Side-chain replacements in an antibody Fv modelled against GABARAP

The target is human gamma-aminobutyric acid receptor-associated protein (GABARAP): MKFVYKEEHPFEKRRSEGEKIRKKYPDRVPVIVEKAPKARIGDLDKKKYLVPSDLTVGQFYFLIRKRIHLRAEDALFFFVNNVIPPTSATMGQLYQEHHEEDFFLYIAYSDESVYG

The starting Fv, numbered sequentially along each chain (H: heavy, L: light, no prefix for target residues): VH: QVQLVESGGGVVRPGRSLRLSCAASGFTLSDDSMNWVRQAPGKGLEWVAYIERDGSEKYYRDSVKGRFTISRDDSKNTLYLQMNSLRTEDTAVYYCARIEGSKDFETIGLEGMDVWGLGTTVTVSS VL: DIVMTQSPLSLSVTPGEPASISCRSSQSLLESDGFNYLDWYLQKPGHSPQLLIYLNSIRYSGVPDRFSGSGSGTEYTLKISRVEAEDVGVYYCMQTLEYPLTFGQGTKLEIK

Predicted structure:
Amino acid sequence: MKFVYKEEHPFEKRRSEGEKIRKKYPDRVPVIVEKAPKARIGDLDKKKYLVPSDLTVGQFYFLIRKRIHLRAEDALFFFVNNVIPPTSATMGQLYQEHHEEDFFLYIAYSDESVYG
Amino acid sequence: QVQLVESGGGVVRPGRSLRLSCAASGFTLSDDSMNWVRQAPGKGLEWVAYIERDGSEKYYRDSVKGRFTISRDDSKNTLYLQMNSLRTEDTAVYYCARIEGSKDFETIGLEGMDVWGLGTTVTVSS
Amino acid sequence: DIVMTQSPLSLSVTPGEPASISCRSSQSLLESDGFNYLDWYLQKPGHSPQLLIYLNSIRYSGVPDRFSGSGSGTEYTLKISRVEAEDVGVYYCMQTLEYPLTFGQGTKLEIK
Repeated sequence: MKFVYKEEHPFEKRRSEGEKIRKKYPDRVPVIVEKAPKARIGDLDKKKYLVPSDLTVGQFYFLIRKRIHLRAEDALFFFVNNVIPPTSATMGQLYQEHHEEDFFLYIAYSDESVYG
Repeated sequence: QVQLVESGGGVVRPGRSLRLSCAASGFTLSDDSMNWVRQAPGKGLEWVAYIERDGSEKYYRDSVKGRFTISRDDSKNTLYLQMNSLRTEDTAVYYCARIEGSKDFETIGLEGMDVWGLGTTVTVSS
Repeated sequence: DIVMTQSPLSLSVTPGEPASISCRSSQSLLESDGFNYLDWYLQKPGHSPQLLIYLNSIRYSGVPDRFSGSGSGTEYTLKISRVEAEDVGVYYCMQTLEYPLTFGQGTKLEIK
């Protein structure tokens, strides 16, 4: 999956920041959230989040819906490594399974159920 | 190890002033919002005051508004509560408490008061 | 001001048995972001308060999973699935929706 954050920030800086944040906040996980490249949906003002490990994916989903000003009828899907994560998982579980070598978890969002 | 230690409590007559200090060690206050919470003898907890991490917003309970001032000095890693015109009903143990923030990240809602000081006792009596 | 009312005010529990503490608010604590703005704190005898749960359902780091928060709107419950001796103390709910922040009156938990 392709993220603008990775294009704008060198790996060495991302890893240094991610490692430092994980050490300072061991009960939280750093997450990058970006719109999928071809998605027809609102943008986020802020893409970098520090999220409690016990927060569910479903709870984070509702937060992002609010932040992009979606109406109740608008579709929203999360993708982690091209897969839709289960809403009952915690963000900590998702992080453990899918964080990258820079110590960040990357989530793309779209109005469609297929990443593209 | 993260710690908050209050000081400045004591016994004073009504109408007098005290300044409470809350010194942080093991972390820097500059990223965090701070609270004062008090507990009268044999009573429950009562929130007193709040200050944002950048000092831009301050909130007080009505019974202390105009008499108490919360402030912070991040260069000294210290939170203050200036208490003027003290009354007997201000008698309590005063705790400072942290709400942990982050500098470059968005956080989720209002997080809890995760670190509390040991408390300092203020007694206002004639 | 939002009034927080706890029940019971005192609770005596046999070790290993469950306990429930209720907290009612004078107005809904549920925001449009889907969170209930309610914390739970424990004050052990002779100690400062400690955070157990924030935003109703998120356990603070190091808090055992036998503690859980549930409820929504105006009614909330803290559950301890199996009470241990170290759980003795006074439990407080606190709303974090609006200033002034307000606590419930406390629930004292004792061991039988």

All structures and effects described here come from computation, and none has been confirmed by experiment.

Q: What happens when H:F105→Y in CDR-H3 is combined with L:S32→W in CDR-L1?

A: Predicted binding is essentially unchanged. H:F105 nestles among E17, I21, P30, K48, Y49, L50 and F104. Tyrosine keeps most of these neighbors and hydrogen-bonds to E17, but loses P30. L:W32 lies against K66, which serine only grazed, and forms a backbone hydrogen bond with it. The replacements may each be neutral or may cancel, and neither is kept.

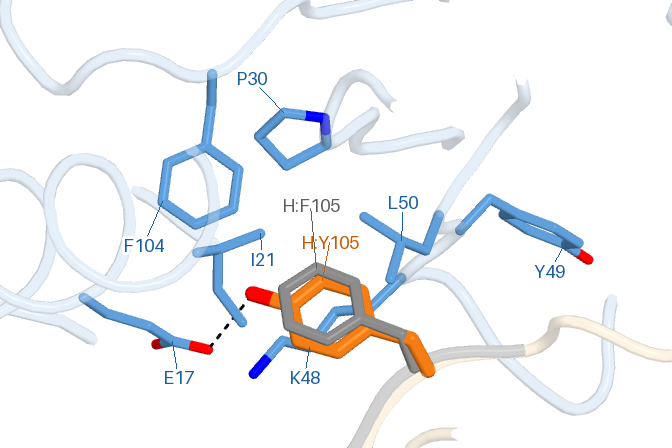
H:F105→Y, with the old side chain gray, the new one orange and target residues, including E17, I21, P30 and L50, blue. In every panel, a dashed line is a polar contact in that particular model; a bond that most other predictions lack is treated as absent in the text.

Q: What does L:I58→F do in CDR-L2?

A: Computed binding stays about level. The ring extends contact from P52 to D54 and L55, but other contacts shift, and H:E111 loses its salt bridge to R28. Gains and losses may balance. The starting design remains the parent sequence.

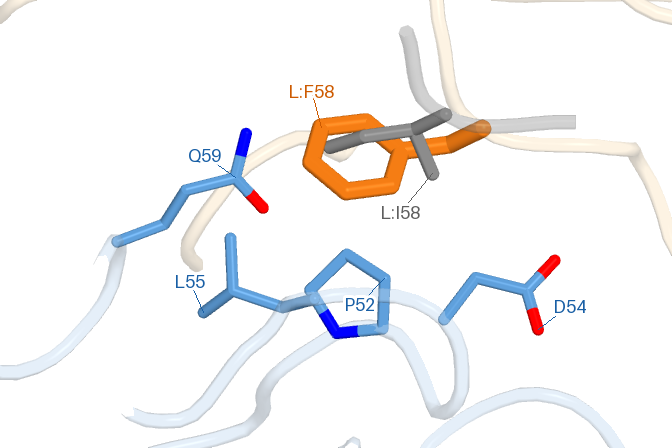
L:I58→F beside P52, D54, L55 and Q59.

Q: Does L:S61→A, also in CDR-L2, matter?

A: The calculation shows no real preference. Both residues touch D27, which suggests that the serine hydroxyl adds little. Serine stays.

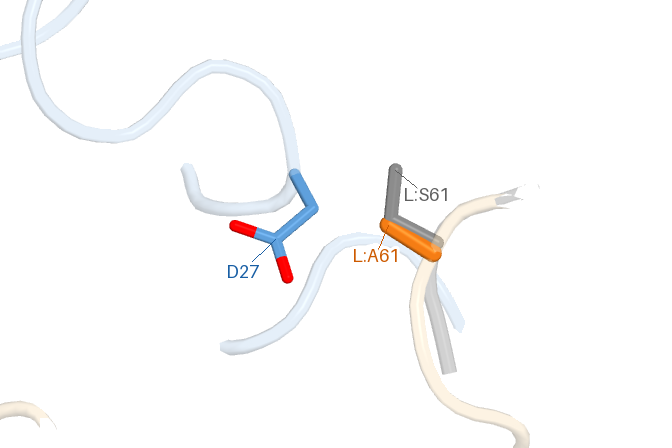
L:S61→A next to D27.

Q: How does H:E106→Y in CDR-H3 fare?

A: Predicted affinity is about the same, though the mutant cannot be placed reliably on the target. The glutamate forms a salt bridge with R67 and touches K46 and Y49, while its backbone pairs with those of K48 and L50. Whether tyrosine preserves any of this is unknown, and it is not adopted.

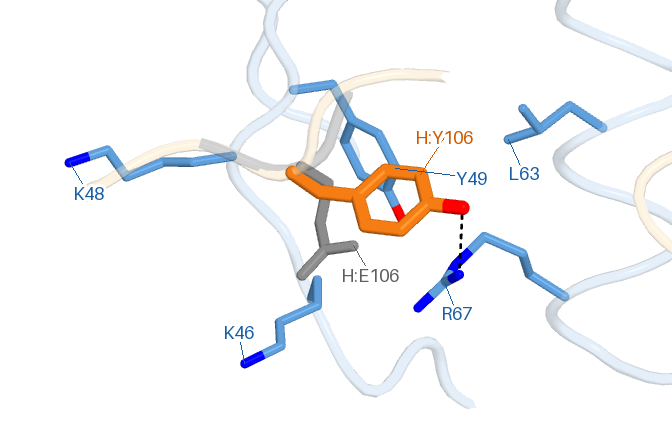
H:E106→Y with K46, K48, Y49, L63 and R67.

Q: What if L:S32→D accompanies L:I58→F?

A: The pair is favored by the calculation and enters the parent sequence. L:D32 engages K66 through a salt bridge, a backbone hydrogen bond and packing, while L:F58 again covers P52, D54 and L55. Since phenylalanine alone made little difference, the gain probably needs the aspartate, whose charge complements the lysine, acting either alone or together with the ring.

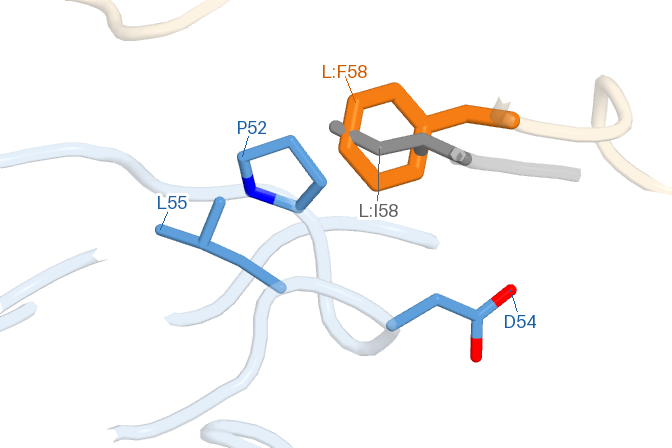
L:I58→F with P52, D54 and L55.

Q: What follows from H:D31→W in CDR-H1 with L:Y54→F in the framework?

A: Computed binding goes down, and both are dropped. Tryptophan cannot form the salt bridge that H:D31 makes with K24, and phenylalanine removes a hydroxyl from a residue lying near R28 and P52. The modelled complex is too uncertain to show which change matters.

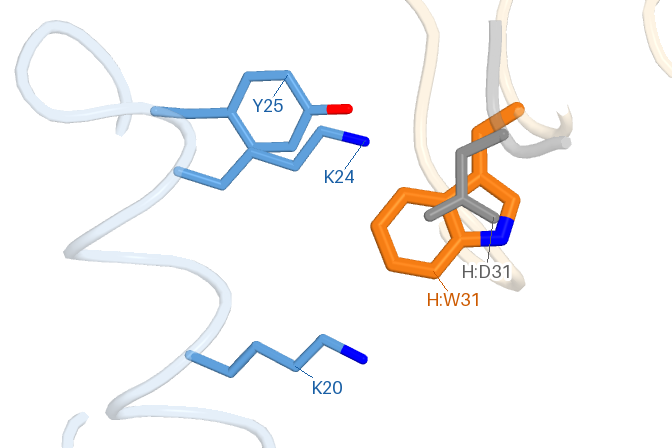
H:D31→W near K20, K24 and Y25.

Q: And H:D32→W in CDR-H1 with L:G34→F in CDR-L1?

A: Predicted affinity increases greatly, and both are carried forward. Where glycine only brushed F62, L:F34 rests on G58, Q59 and F62 of a target helix and makes a backbone hydrogen bond to Q59. H:W32 gives up a salt bridge with K24 and scarcely reaches Y25. Elsewhere, H:L110 gains contacts with R28 and P52. Covering the helix with an aromatic ring is a plausible explanation, but neither replacement is tested alone.

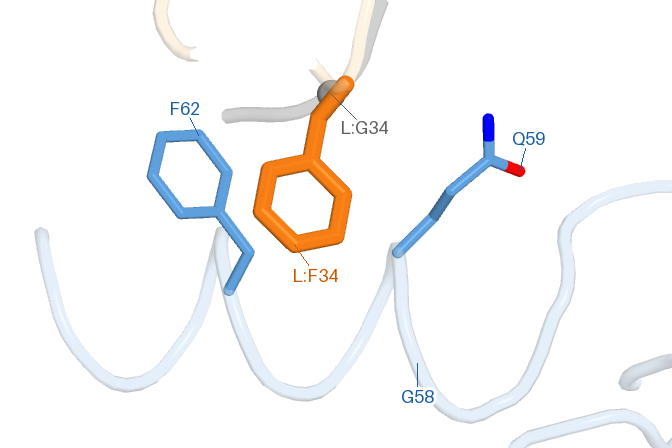
L:G34→F at G58, Q59 and F62, with the old binder laid onto the new pose.

Q: What is the effect of H:I108→P in CDR-H3?

A: It is computed to be unfavorable, so isoleucine stays. H:I108 sits among Y49, F60, L63 and R67. Proline picks up V51 but loses F60 and R67, and the backbone hydrogen bonds from H:G101 to Y25 and H:L110 to R28 disappear. Its compact ring probably fills this largely hydrophobic pocket less well while constraining the loop.

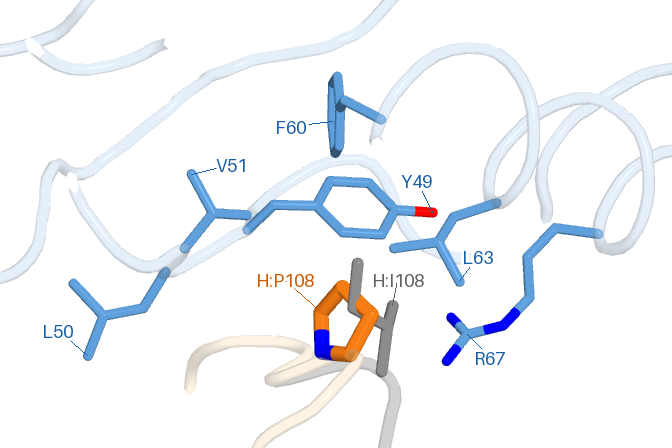
H:I108→P among Y49, V51, F60, L63 and R67.

Q: What happens when L:D32→S and L:F58→I restore two starting residues?

A: Predicted binding is sharply reduced, and the parent sequence stands. Isoleucine retains P52 but leaves D54 and L55, and serine hardly meets F62. In this parent sequence L:D32 lies against F62 instead of pairing with K66, so the earlier salt bridge does not explain the drop. Lost packing may, though the two replacements cannot be separated.

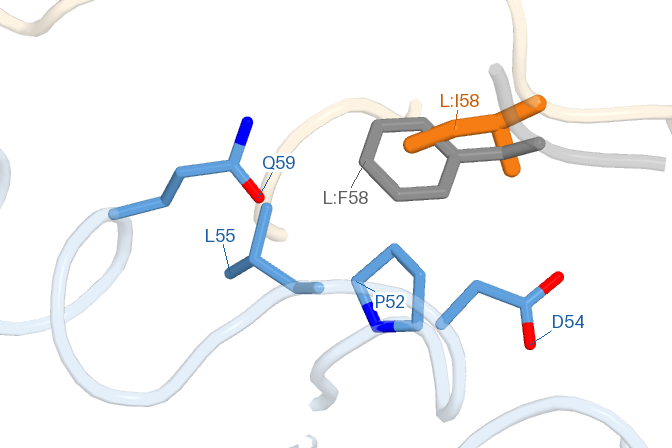
L:F58→I beside P52, D54, L55 and Q59.

Q: How does H:I108→L compare with the parent sequence?

A: Computed binding goes up, and leucine is kept. It meets the same Y49, F60, L63 and R67, while H:E106 gains a contact with K46. The contacts say little about why. Moving the branch one carbon away from the backbone may let the same hydrophobic volume fit more comfortably.

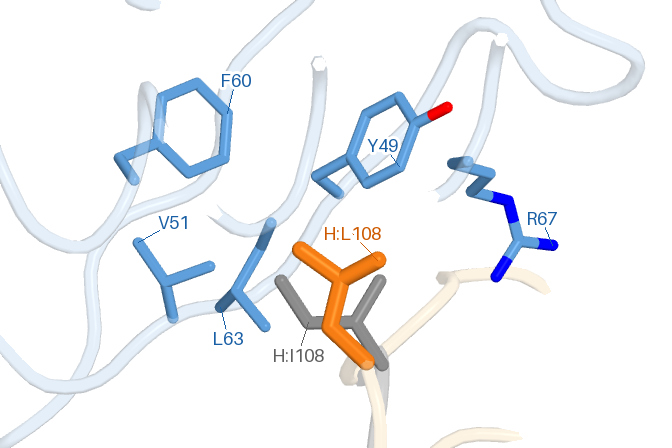
H:I108→L among Y49, V51, F60, L63 and R67.

Q: What do H:S102→D and H:T107→S do together in CDR-H3?

A: This mutant is disfavored by the calculation and set aside. H:D102 exchanges faint contacts with I21, Y25 and L50 for a salt bridge to K24, and H:S107, like threonine, only skims R28 and L50. These contacts do not account for the decline. Placing a charge near nonpolar residues or removing threonine's methyl group may carry a cost.

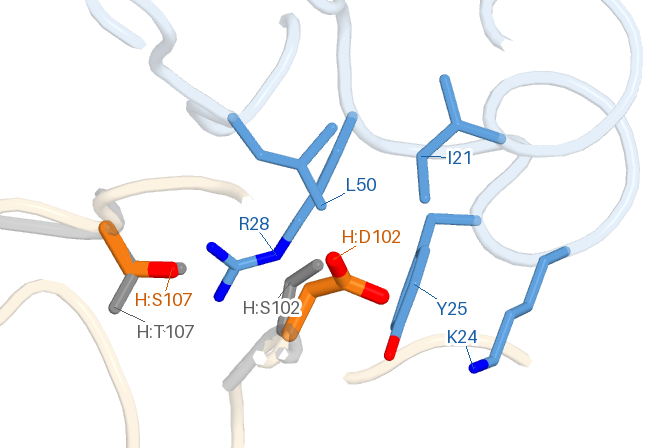
H:S102→D and H:T107→S with I21, K24, Y25, R28 and L50.

Q: What about L:D32→V with L:F34→Q in CDR-L1?

A: Predicted affinity decreases, and neither is retained. Both old residues touch F62, and L:F34 also covers G58 and Q59, whereas neither new residue holds a consistent contact. Neighboring L:F35 loses F62 too, suggesting that the loop's hold on the helix loosens.

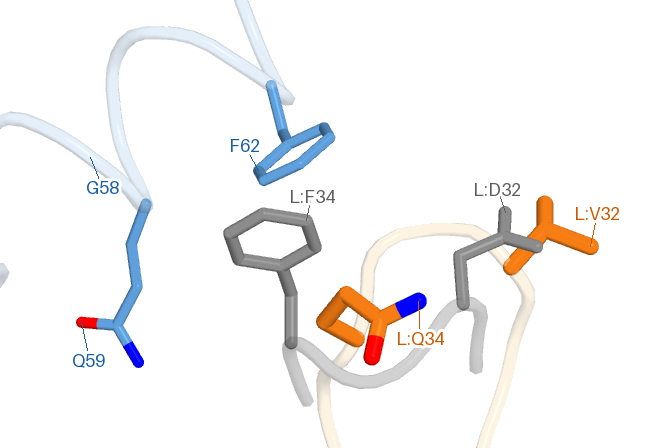
L:F34→Q and L:D32→V with G58, Q59 and F62.

Q: What results from pairing H:E106→D with L:F58→I?

A: Computed binding goes down steeply, leaving the parent sequence in place. The shorter aspartate keeps the backbone hydrogen bonds to K48 and L50 and the salt bridge to R67, but no longer packs against that arginine. L:I58 gives up D54 and L55, and L:F34 loses its hydrogen bond to Q59. Both mutants containing L:F58→I fall far, which hints that the ring now matters, although each carries a second replacement.

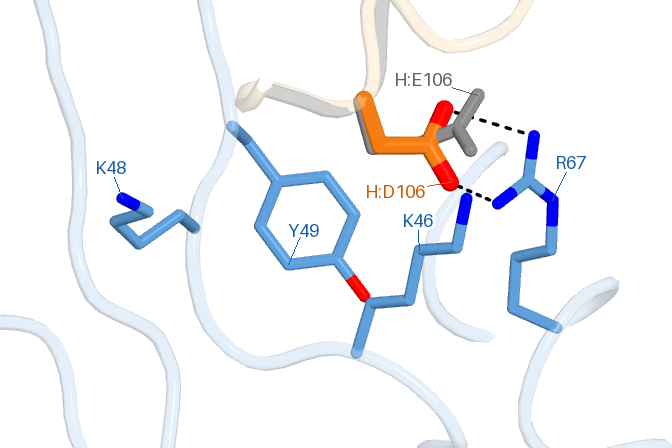
H:E106→D with K46, K48, Y49 and R67.

Q: How do H:T107→V in CDR-H3 and L:F35→S in CDR-L1 fare?

A: They are strongly disfavored by the calculation and are not kept. No dependable structure emerges for the mutant. In the parent sequence L:F35 spans L55, Q59, F62 and L63, a surface that a small, polar serine could hardly cover, while H:T107 makes only glancing contact. Loss of the ring is the likelier cause, but valine may contribute.

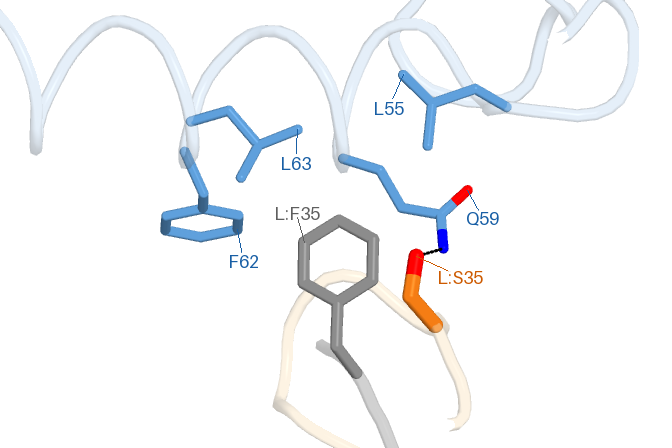
L:F35→S with L55, Q59, F62 and L63.

The best design overall carries H:D32→W, H:I108→L, L:S32→D, L:G34→F and L:I58→F, and its predicted binding is greatly improved over the start: VH: QVQLVESGGGVVRPGRSLRLSCAASGFTLSDWSMNWVRQAPGKGLEWVAYIERDGSEKYYRDSVKGRFTISRDDSKNTLYLQMNSLRTEDTAVYYCARIEGSKDFETLGLEGMDVWGLGTTVTVSS VL: DIVMTQSPLSLSVTPGEPASISCRSSQSLLEDDFFNYLDWYLQKPGHSPQLLIYLNSFRYSGVPDRFSGSGSGTEYTLKISRVEAEDVGVYYCMQTLEYPLTFGQGTKLEIK

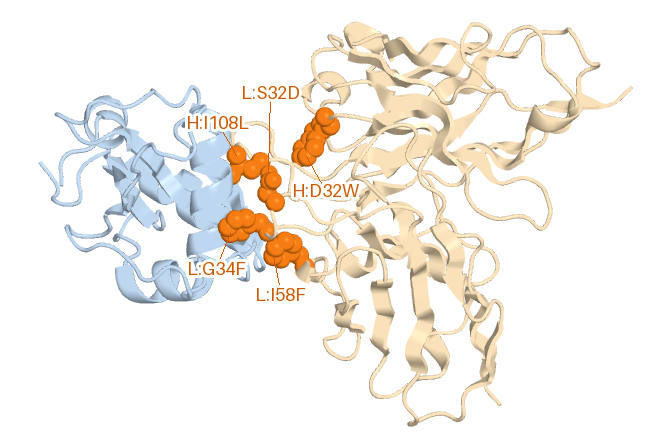
The final complex, with the target pale blue, the binder pale orange and side chains that differ from the start as orange spheres.

Against this target, the predictions favor a CDR-H3 that fills two largely hydrophobic sites: an aromatic ring at H:105 among I21, P30, L50 and F104, and leucine, in preference to isoleucine or proline, at H:108 among Y49, F60 and L63. Between them, H:E106 pairs with the backbone of K48 and L50 and bridges to R67. Other acidic residues meet basic ones, H:E100 with R28 and L:E31 with K66.

They also favor broad aromatic coverage from the light chain, with phenylalanines at L:34 and L:35 over the helix bearing Q59 and F62, aspartate beside them at L:32, and phenylalanine at L:58 over P52, D54 and L55. These preferences rest mostly on paired replacements. The calculations argue against proline at H:108, against exchanging those rings for smaller or polar side chains, and against assuming that an extra salt bridge, such as one to K24, will raise predicted affinity.